# Mutating a nanobody against a (2Fe-2S) ferredoxin domain

The nanobody covered a surface near the C-terminus of its target, a (2Fe-2S) ferredoxin domain-containing protein from Alphaproteobacteria. That surface comprised a short strand, a helix and the loops around them, mixing acidic side chains, histidines and small hydrophobic residues. Every structure and outcome here was predicted, and none was measured.

Target: MKRVRSNWQGAVLVCGKCQKKLKGGFGPKRKNSLTKELRAHCGLAKGRKGRLGIVEVKCLDICPKKAVVALNTNHSGVWQIIEPGSDMEHVTAALGIDCQAEPGS

Starting nanobody: QVQLVESGGGLVQPGGSLRLSCAASGFTISDYAMGWYRQAPGKQRELVARFYSDLPSFYADSVKGRFTISGDNAKNTVYLQMNSLKPEDTAVYYCNAYDIRGYISRDRPRYWGQGTQVTVSS

Predicted complex (target, then binder):
Amino acid sequence: MKRVRSNWQGAVLVCGKCQKKLKGGFGPKRKNSLTKELRAHCGLAKGRKGRLGIVEVKCLDICPKKAVVALNTNHSGVWQIIEPGSDMEHVTAALGIDCQAEPGS
Amino acid sequence: QVQLVESGGGLVQPGGSLRLSCAASGFTISDYAMGWYRQAPGKQRELVARFYSDLPSFYADSVKGRFTISGDNAKNTVYLQMNSLKPEDTAVYYCNAYDIRGYISRDRPRYWGQGTQVTVSS
């Protein structure tokens, strides 16, 4: 059995059901999913080449009205409930995934 | 009332060191993500470092190995030790606090200090 190497230093799990129910809610025009906005804010490449995985999971069994549940696997005892319009600097700080946005990432 | 008071800025030669302090009142720093941001003239404000009571600290790539952030819960104060300073480190440095207790919204408390000037020049 072969192993596949990854550059991930951890992952953020994002509730897919929450995002589907919100149909956006993030970014300057509030049209982006939390997943999309996190990747853009942190300049993350998709797949195993990025330094951090952003993984949509089907459901986390927490069903907030008009919010998205997410967690950092390196701090999995604390789940964040994230409302639309939330500031990505605050969101990334709260998840413990502080990052630098790089031009052209 | 909530306050973040920065101190320790000043003029220093390249290669020198400064220690910034951010004294917090009105909340407990262990409940917050405490950060240092900087803004040079004509530039956007950028995150420099962040301190967590229960996670490893974060450093921007431009300051890794030169800057160290730390917290003292007894004094409710966060420090930024800045070594091997370069002219490009010249900026106003701001202390920031984000409430991270499991709930994030537009209305969740976020606090900023007044800023302290750091100038690195010959």

Residues are numbered sequentially along each chain, not by an antibody scheme. All mutations were in the binder, and each step was made on, and compared with, the best design so far.

## Step 1: Phe58Ile/Arg108Ser

Phe58 in CDR2 lay against target Asp98 and Cys99, while Arg108 in CDR3 rested on target His90. The double mutant was predicted to bind better and was kept.

Ile58 covered target Gly96, Ile97 and Asp98, whereas Ser108 only grazed His90. A compact, branched side chain may have suited the loop after the helix, though neither mutation was tested alone.

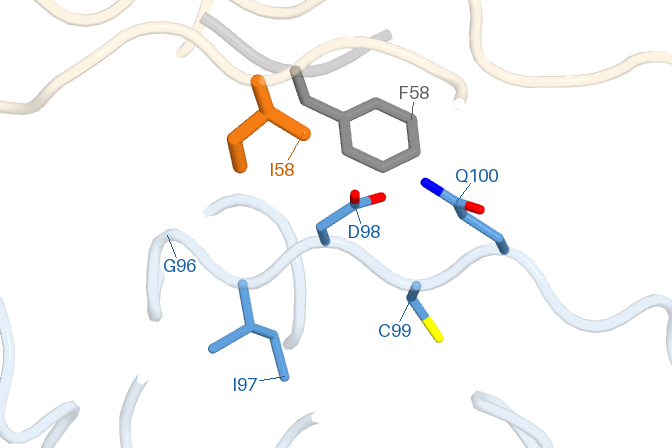
Phe58Ile beside target Gly96, Ile97, Asp98 and Cys99, with the old side chain gray, the new one orange and target residues blue. The close-ups each come from a single predicted structure, whose polar contacts are dashed; some don't hold up in repeat predictions, and the text doesn't count them.

## Step 2: Tyr103Val

Tyr103 in CDR3 sat against target Ile81 and Glu83. With valine there, the nanobody was predicted to bind better, making this the best design so far.

Val103 touched the same residues, so contacts did not explain the gain. Valine favors extended backbones and may have steadied neighboring Ile104, which paired with the target strand.

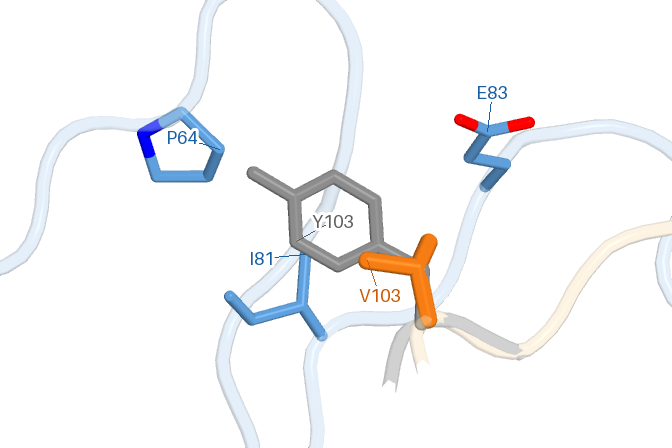
Tyr103Val with target Pro64, Ile81 and Glu83.

## Step 3: Arg50Lys/Tyr52Ser

In CDR2, Arg50 formed a salt bridge with target Glu89 and touched Ala93. Tyr52 hydrogen-bonded to the target's Ala93 backbone and covered Ala93 and Gly96. This variant was predicted to bind far worse and was discarded.

Lys50 barely reached the helix, and Ser52 made no lasting contact. Serine was probably too short to cover the helix end as the ring had, although the salt bridge vanished too.

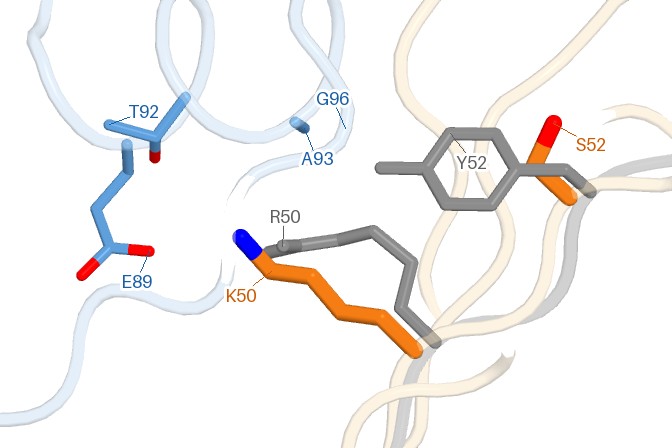
Arg50Lys/Tyr52Ser with target Glu89, Thr92, Ala93 and Gly96.

## Step 4: Ala33Ser/Leu55Val/Val103Leu/Arg106Pro

Ala33 in CDR1 grazed target Ala93, Leu55 in CDR2 touched target His75, and Val103 lay on target Ile81 and Glu83. Arg106 in CDR3 sat near the like-charged target Arg30. Predicted binding was far worse, so the set was dropped.

Each new side chain touched the target, with Pro106 on Gly85 and Ser86. However, binder Arg50 lost its salt bridge and Tyr52 its hold on Ala93. Ser33, now against Ala93, may have disturbed them.

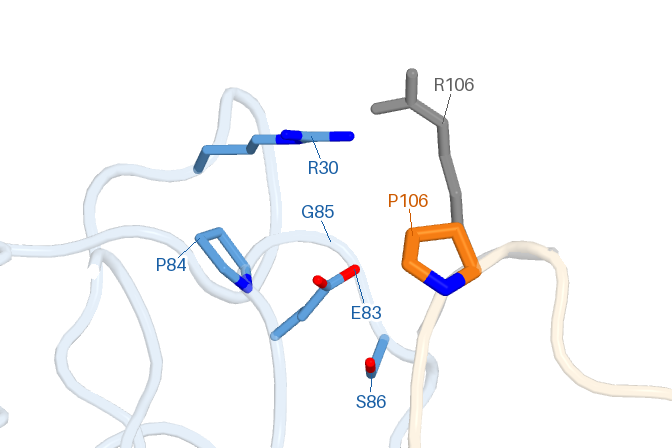
Arg106Pro with target Arg30, Gly85 and Ser86.

## Step 5: Arg106Pro

Here only Arg106, near target Arg30, was replaced. The mutant was predicted to bind about as well and was not kept.

Pro106 again settled on target Gly85 and Ser86. Removing the like-charge pairing apparently mattered little, and proline alone could not account for the loss in step 4.

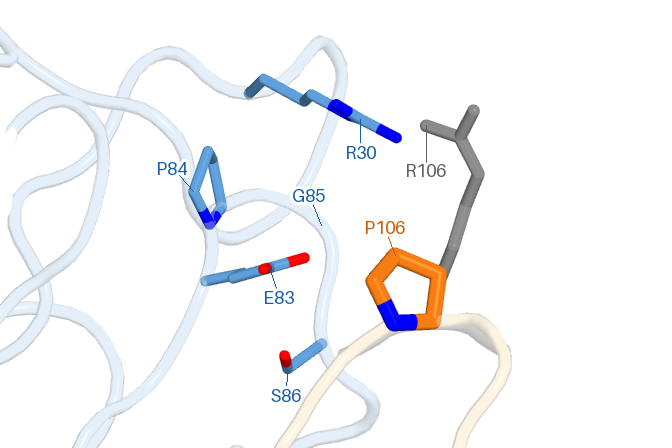
Arg106Pro beside target Arg30 and the loop from Glu83 to Ser86.

## Step 6: Leu55Arg/Arg101Ser/Arg106Pro/Asp107Asn

Leu55 leaned on target His75, Arg106 was near target Arg30, and CDR3 residues Arg101 and Asp107 had no stable contacts. The combination was predicted to bind better, and all four mutations were carried forward.

Arg55 still lay against His75 but added hydrogen bonds to it and to the target's Ala94 backbone. Arginine can offer donors to the exposed carbonyls at a helix end. It was the likeliest contributor, since Pro106 alone had been neutral and Ser101 and Asn107 stayed off the target, but it was never isolated.

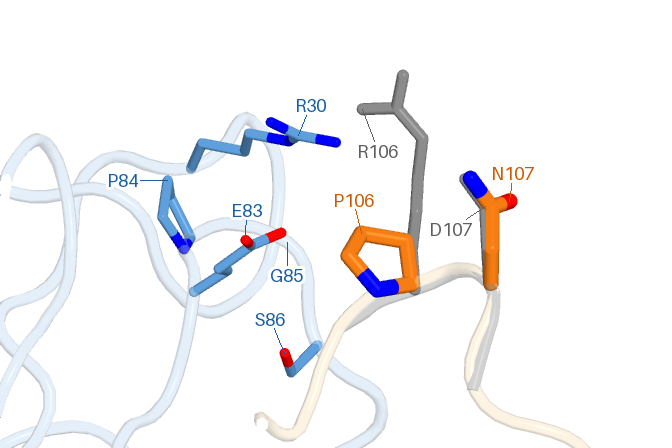
Arg106Pro/Asp107Asn with target Arg30, Gly85 and Ser86.

## Step 7: Asp54Thr/Arg55Lys/Pro109Leu/Arg110Val

Arg55 bonded to target His75 and Ala94, and Asp54 brushed His75. In CDR3, Pro109 grazed target His90, and Arg110 skimmed Asp87 and His90. Predicted binding hardly changed, and the best design so far stood.

Lys55 kept the Ala94 backbone bond, suggesting that another long donor could serve. Thr54 and Val110 lost contact, Leu109 remained marginal, and binder Lys64 gained a salt bridge with target Asp98.

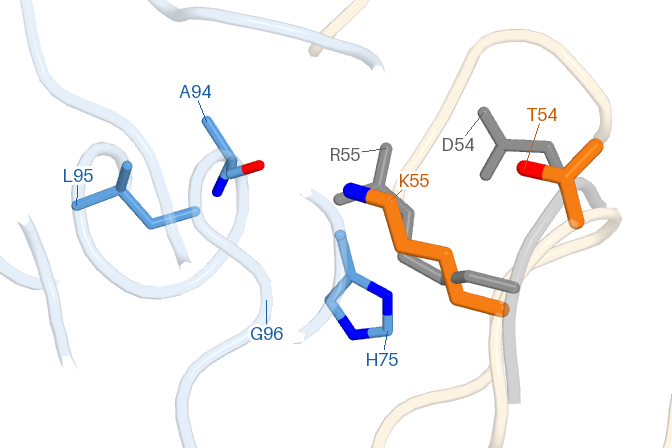
Arg55Lys/Asp54Thr with target His75, Ala94, Leu95 and Gly96.

## Step 8: Asp54Thr

Asp54, lightly touching target His75, was changed alone. The result was predicted to bind much the same and was set aside.

Thr54 made no steady contact, so the original touch probably contributed little.

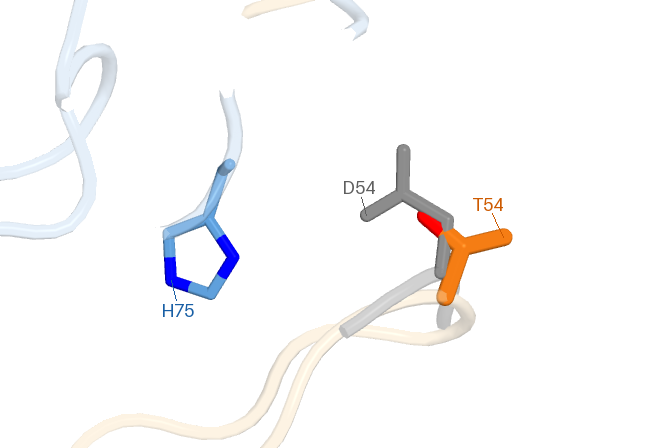
Asp54Thr near target His75.

## Step 9: Asp54Arg/Ser108Thr

Asp54 and Ser108 only brushed target His75 and His90, respectively. No real difference in binding was predicted, and neither mutation was retained.

Arg54 found no partner. Thr108 sat more closely on His90, while binder Tyr52 slipped off target Gly96 and Ile58 off Ile97. These small shifts may have cancelled.

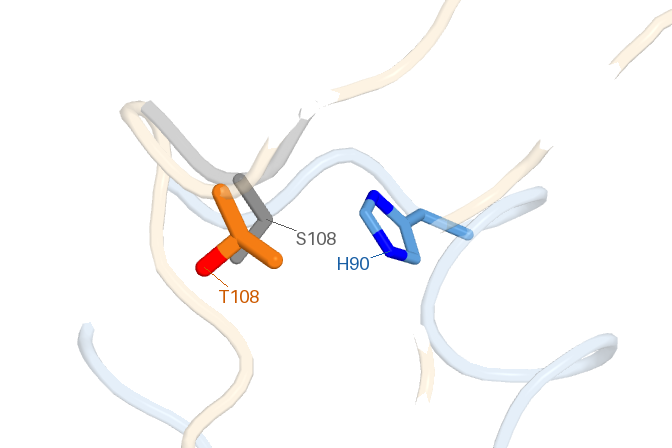
Ser108Thr beside target His90.

## Step 10: Tyr59Leu/Ile100Tyr/Val103Phe/Ile104Val

Tyr59 in CDR2 grazed target Asp98. In CDR3, Ile100 touched target Ala94, and Val103 touched Ile81 and Glu83. Ile104 paired with the backbone of target Ile81 and Glu83, bonded to Ser86 through its own backbone, and nestled against Ile82, His90 and Ala94. Together the mutations were predicted to bind worse and were dropped.

Val104 kept the backbone bonds but traded Ala94 for Val91, and Tyr100 added a backbone bond to target Gln80. Leu59 and Phe103 kept their predecessors' contacts. Shortening residue 104 or restoring a ring at 103 could have been responsible.

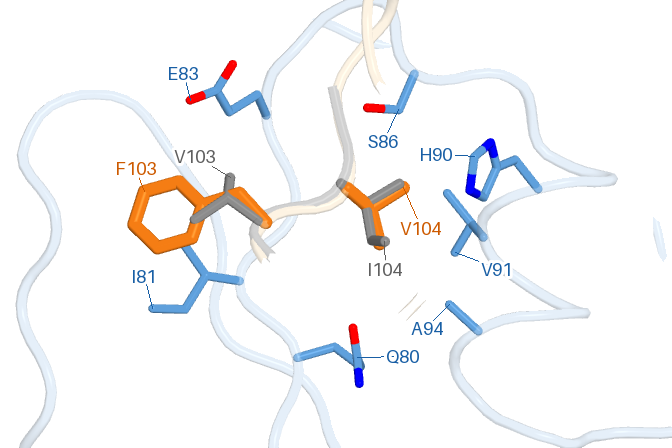
Ile104Val/Val103Phe with target Ile81, Glu83, His90, Val91 and Ala94.

## Step 11: Tyr59Lys/Tyr98Leu

Tyr59 barely met target Asp98, while binder Tyr98 in CDR3 spanned target Glu89, His90 and Ala93. The pair was predicted to bind far worse and was abandoned.

Leu98 reached only His90, and binder Tyr52 and Arg55 lost their backbone bonds to the helix. New salt bridges, from Lys59 to target Asp98 and Arg110 to target Asp87, did not compensate. The broad ring probably helped seat the helix against CDR2.

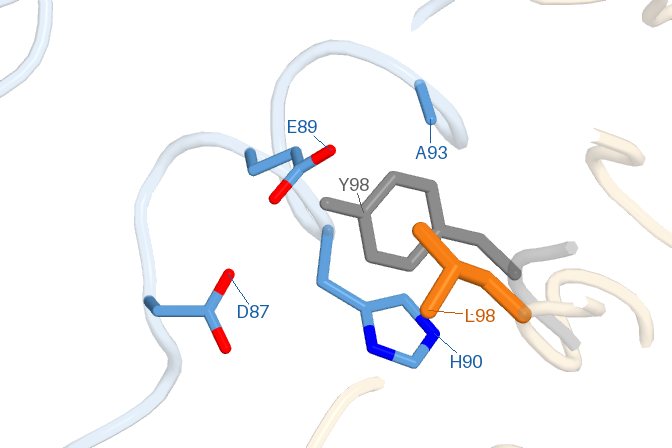
Tyr98Leu with target Asp87, Glu89, His90 and Ala93.

## Step 12: Ile100Val

Ile100 rested on target Ala94. The shorter variant was predicted to bind equally well, or nearly so, and was not adopted.

Val100 still reached Ala94, and binder Arg110 gained a hydrogen bond to target His90. Isoleucine's extra carbon seemed dispensable.

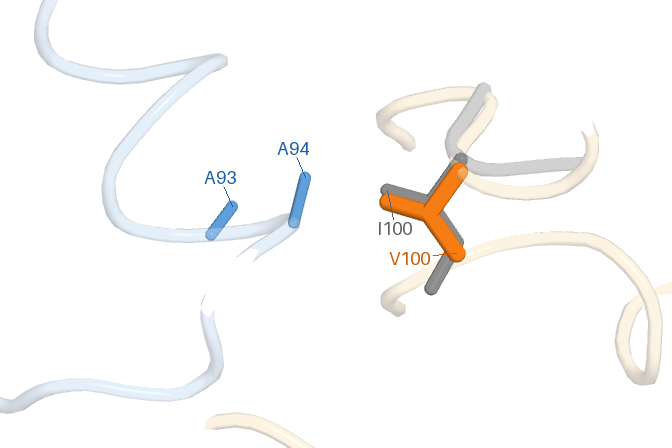
Ile100Val with target Ala93 and Ala94.

## Step 13: Tyr59His

Tyr59 made only glancing contact with target Asp98. Histidine left predicted binding essentially unchanged, so tyrosine stayed.

His59 was just as peripheral, which probably explained the tolerance.

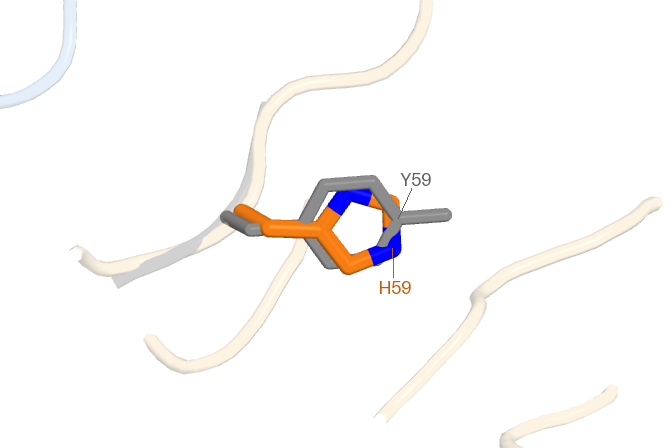
Tyr59His, with no target residue close enough to be drawn.

## Step 14: Arg50Met

Arg50 paired with target Glu89 and lay against Ala93. Its replacement was predicted to bind about the same and was not carried forward.

Met50 only skimmed Ala93, and binder Tyr37 lost Glu89, but binder Arg45 and Tyr98 took up a salt bridge and a hydrogen bond to that glutamate. Its partners thus appeared interchangeable, pointing to Tyr52Ser as the likelier cause of the loss in step 3.

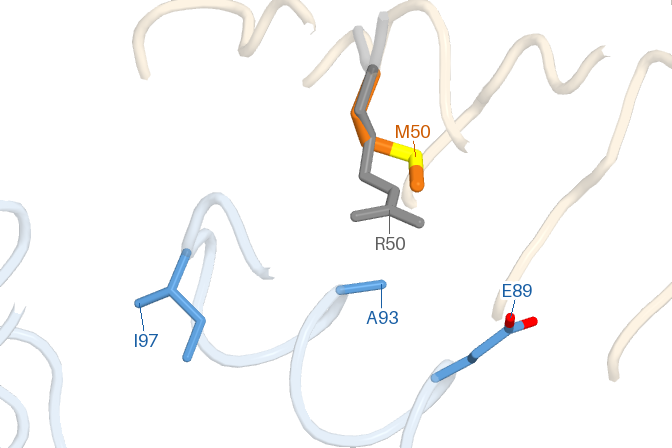
Arg50Met with target Glu89, Ala93 and Ile97.

## Step 15: Ile58Thr/Gly102Asp

Ile58 covered target Gly96 through Asp98, and Gly102 in CDR3 grazed target Gln80. The prediction showed similar binding, leaving the best design so far in place.

Thr58 lost steady contact, and Asp102 remained marginal. Ile58's packing therefore looked less important than step 1 had suggested.

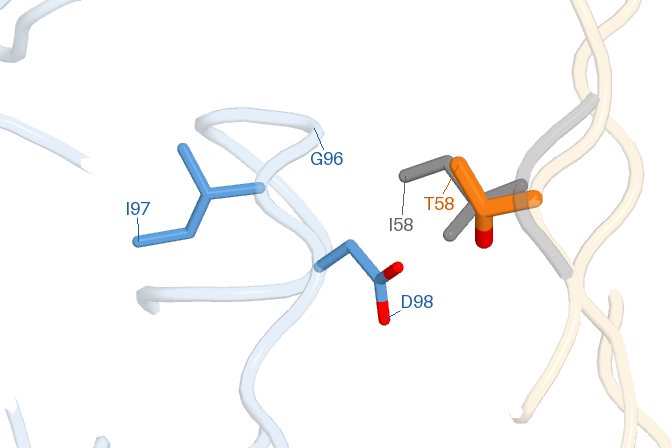
Ile58Thr with target Gly96, Ile97 and Asp98.

## Step 16: Ile100Ala/Val103Leu

Ile100 sat on target Ala94, and Val103 on target Ile81 and Glu83. This design was predicted to bind worse and was discarded.

Those contacts survived, and Ala100 added a backbone bond to target Gln80, so the contacts offered no clear explanation. Both mutations removed beta-branching, which may have loosened CDR3.

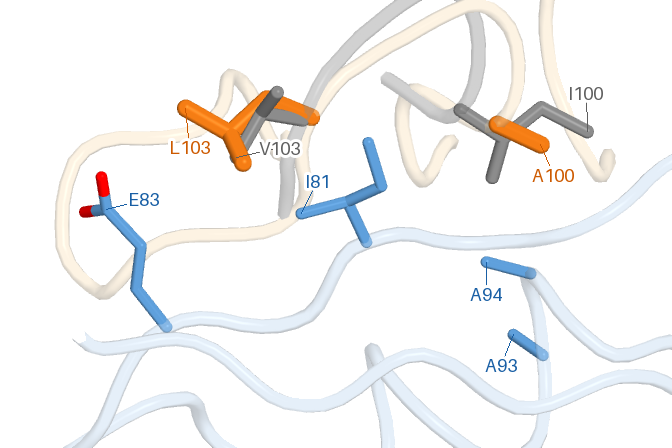
Val103Leu/Ile100Ala with target Ile81, Glu83, Ala93 and Ala94.

## Step 17: Arg50Glu/Asp99Ser/Pro109His/Arg110Gln

Arg50 bridged to target Glu89, and the backbone of Asp99 in CDR3 bonded to target His90. Pro109 and Arg110 grazed His90, the latter also Asp87. Worse binding was predicted, and none of the mutations was kept.

The CDR3 contacts held, but Glu50 had no salt bridge, binder Tyr37 lost its bond to Glu89, and Tyr52 stopped packing on target Ala93. Since neutral methionine had been tolerated, repulsion between Glu50 and Glu89 was a plausible cause.

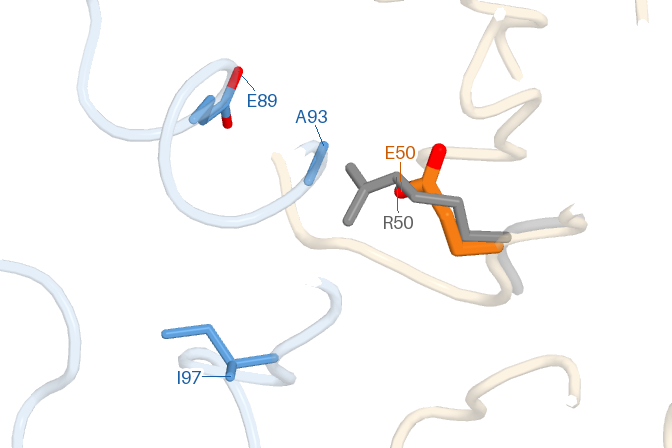
Arg50Glu with target Glu89, Ala93 and Ile97.

## Step 18: Tyr52Arg/Asp54Thr/Arg55Ile/Tyr98Asn

Tyr52 held target Ala93 and Gly96, Asp54 brushed target His75, and Arg55 bonded to His75 and Ala94. Binder Tyr98 spanned target Glu89, His90 and Ala93. The variant was predicted to bind worse and was dropped.

Arg52 bonded to the backbone of Ala93 and Ala94 but lacked the ring's packing. Thr54 lost contact, Ile55 made no hydrogen bonds, and Asn98 touched only His90. Losing aromatic cover over the helix probably contributed, as in steps 3 and 11.

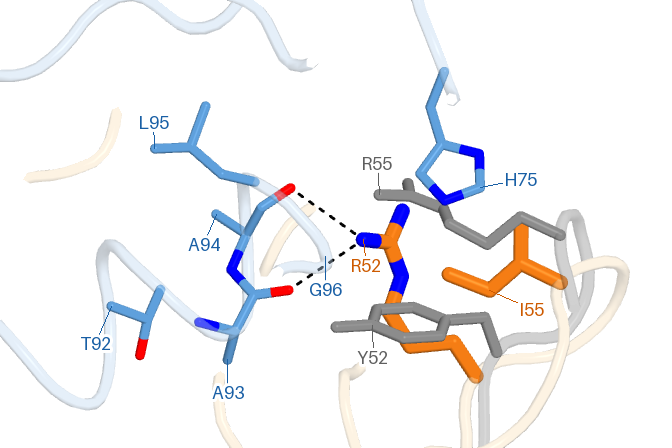
Tyr52Arg/Arg55Ile with target His75, Ala93, Ala94 and Gly96.

## The resulting design

The best design overall came from step 6 and carried Leu55Arg/Phe58Ile/Arg101Ser/Tyr103Val/Arg106Pro/Asp107Asn/Arg108Ser. It was predicted to bind far better than the start, with a confidently modelled interface.

Final nanobody: QVQLVESGGGLVQPGGSLRLSCAASGFTISDYAMGWYRQAPGKQRELVARFYSDRPSIYADSVKGRFTISGDNAKNTVYLQMNSLKPEDTAVYYCNAYDISGVISPNSPRYWGQGTQVTVSS

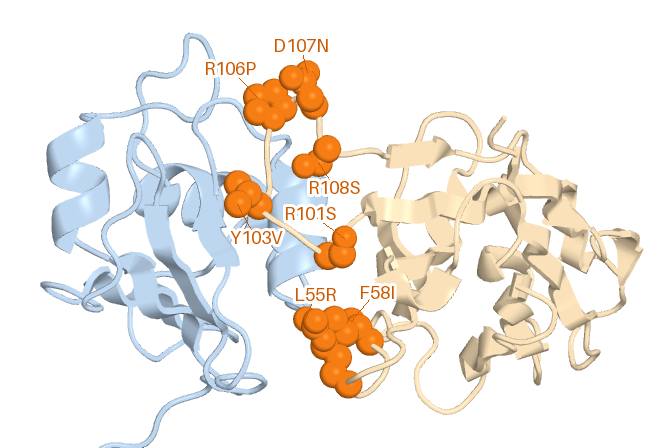
The final complex, with the target pale blue, the binder pale orange and side chains that differ from the start as orange spheres.

## What this target wants from a binder

The predictions favored aromatic cover over the target helix from binder Tyr52 and Tyr98, plus a long hydrogen-bond donor, arginine or lysine, at binder position 55 to reach the target's Ala94 backbone. Along the target strand, they favored valine at binder 103 and isoleucine or valine at 100, with Ile104 pairing by its backbone and packing between strand and helix. Only the gain from Val103 was isolated.

Target Glu89 accepted different partners, and arginine or methionine served at binder 50. Binder positions 54, 58, 59 and 106 tolerated change.

The predictions argued against an acid at binder 50, replacing Tyr52 or Tyr98, and larger side chains at 103, though most of this evidence came from combined mutations. Extra peripheral salt bridges did not make up for losing the modelled packing on the helix.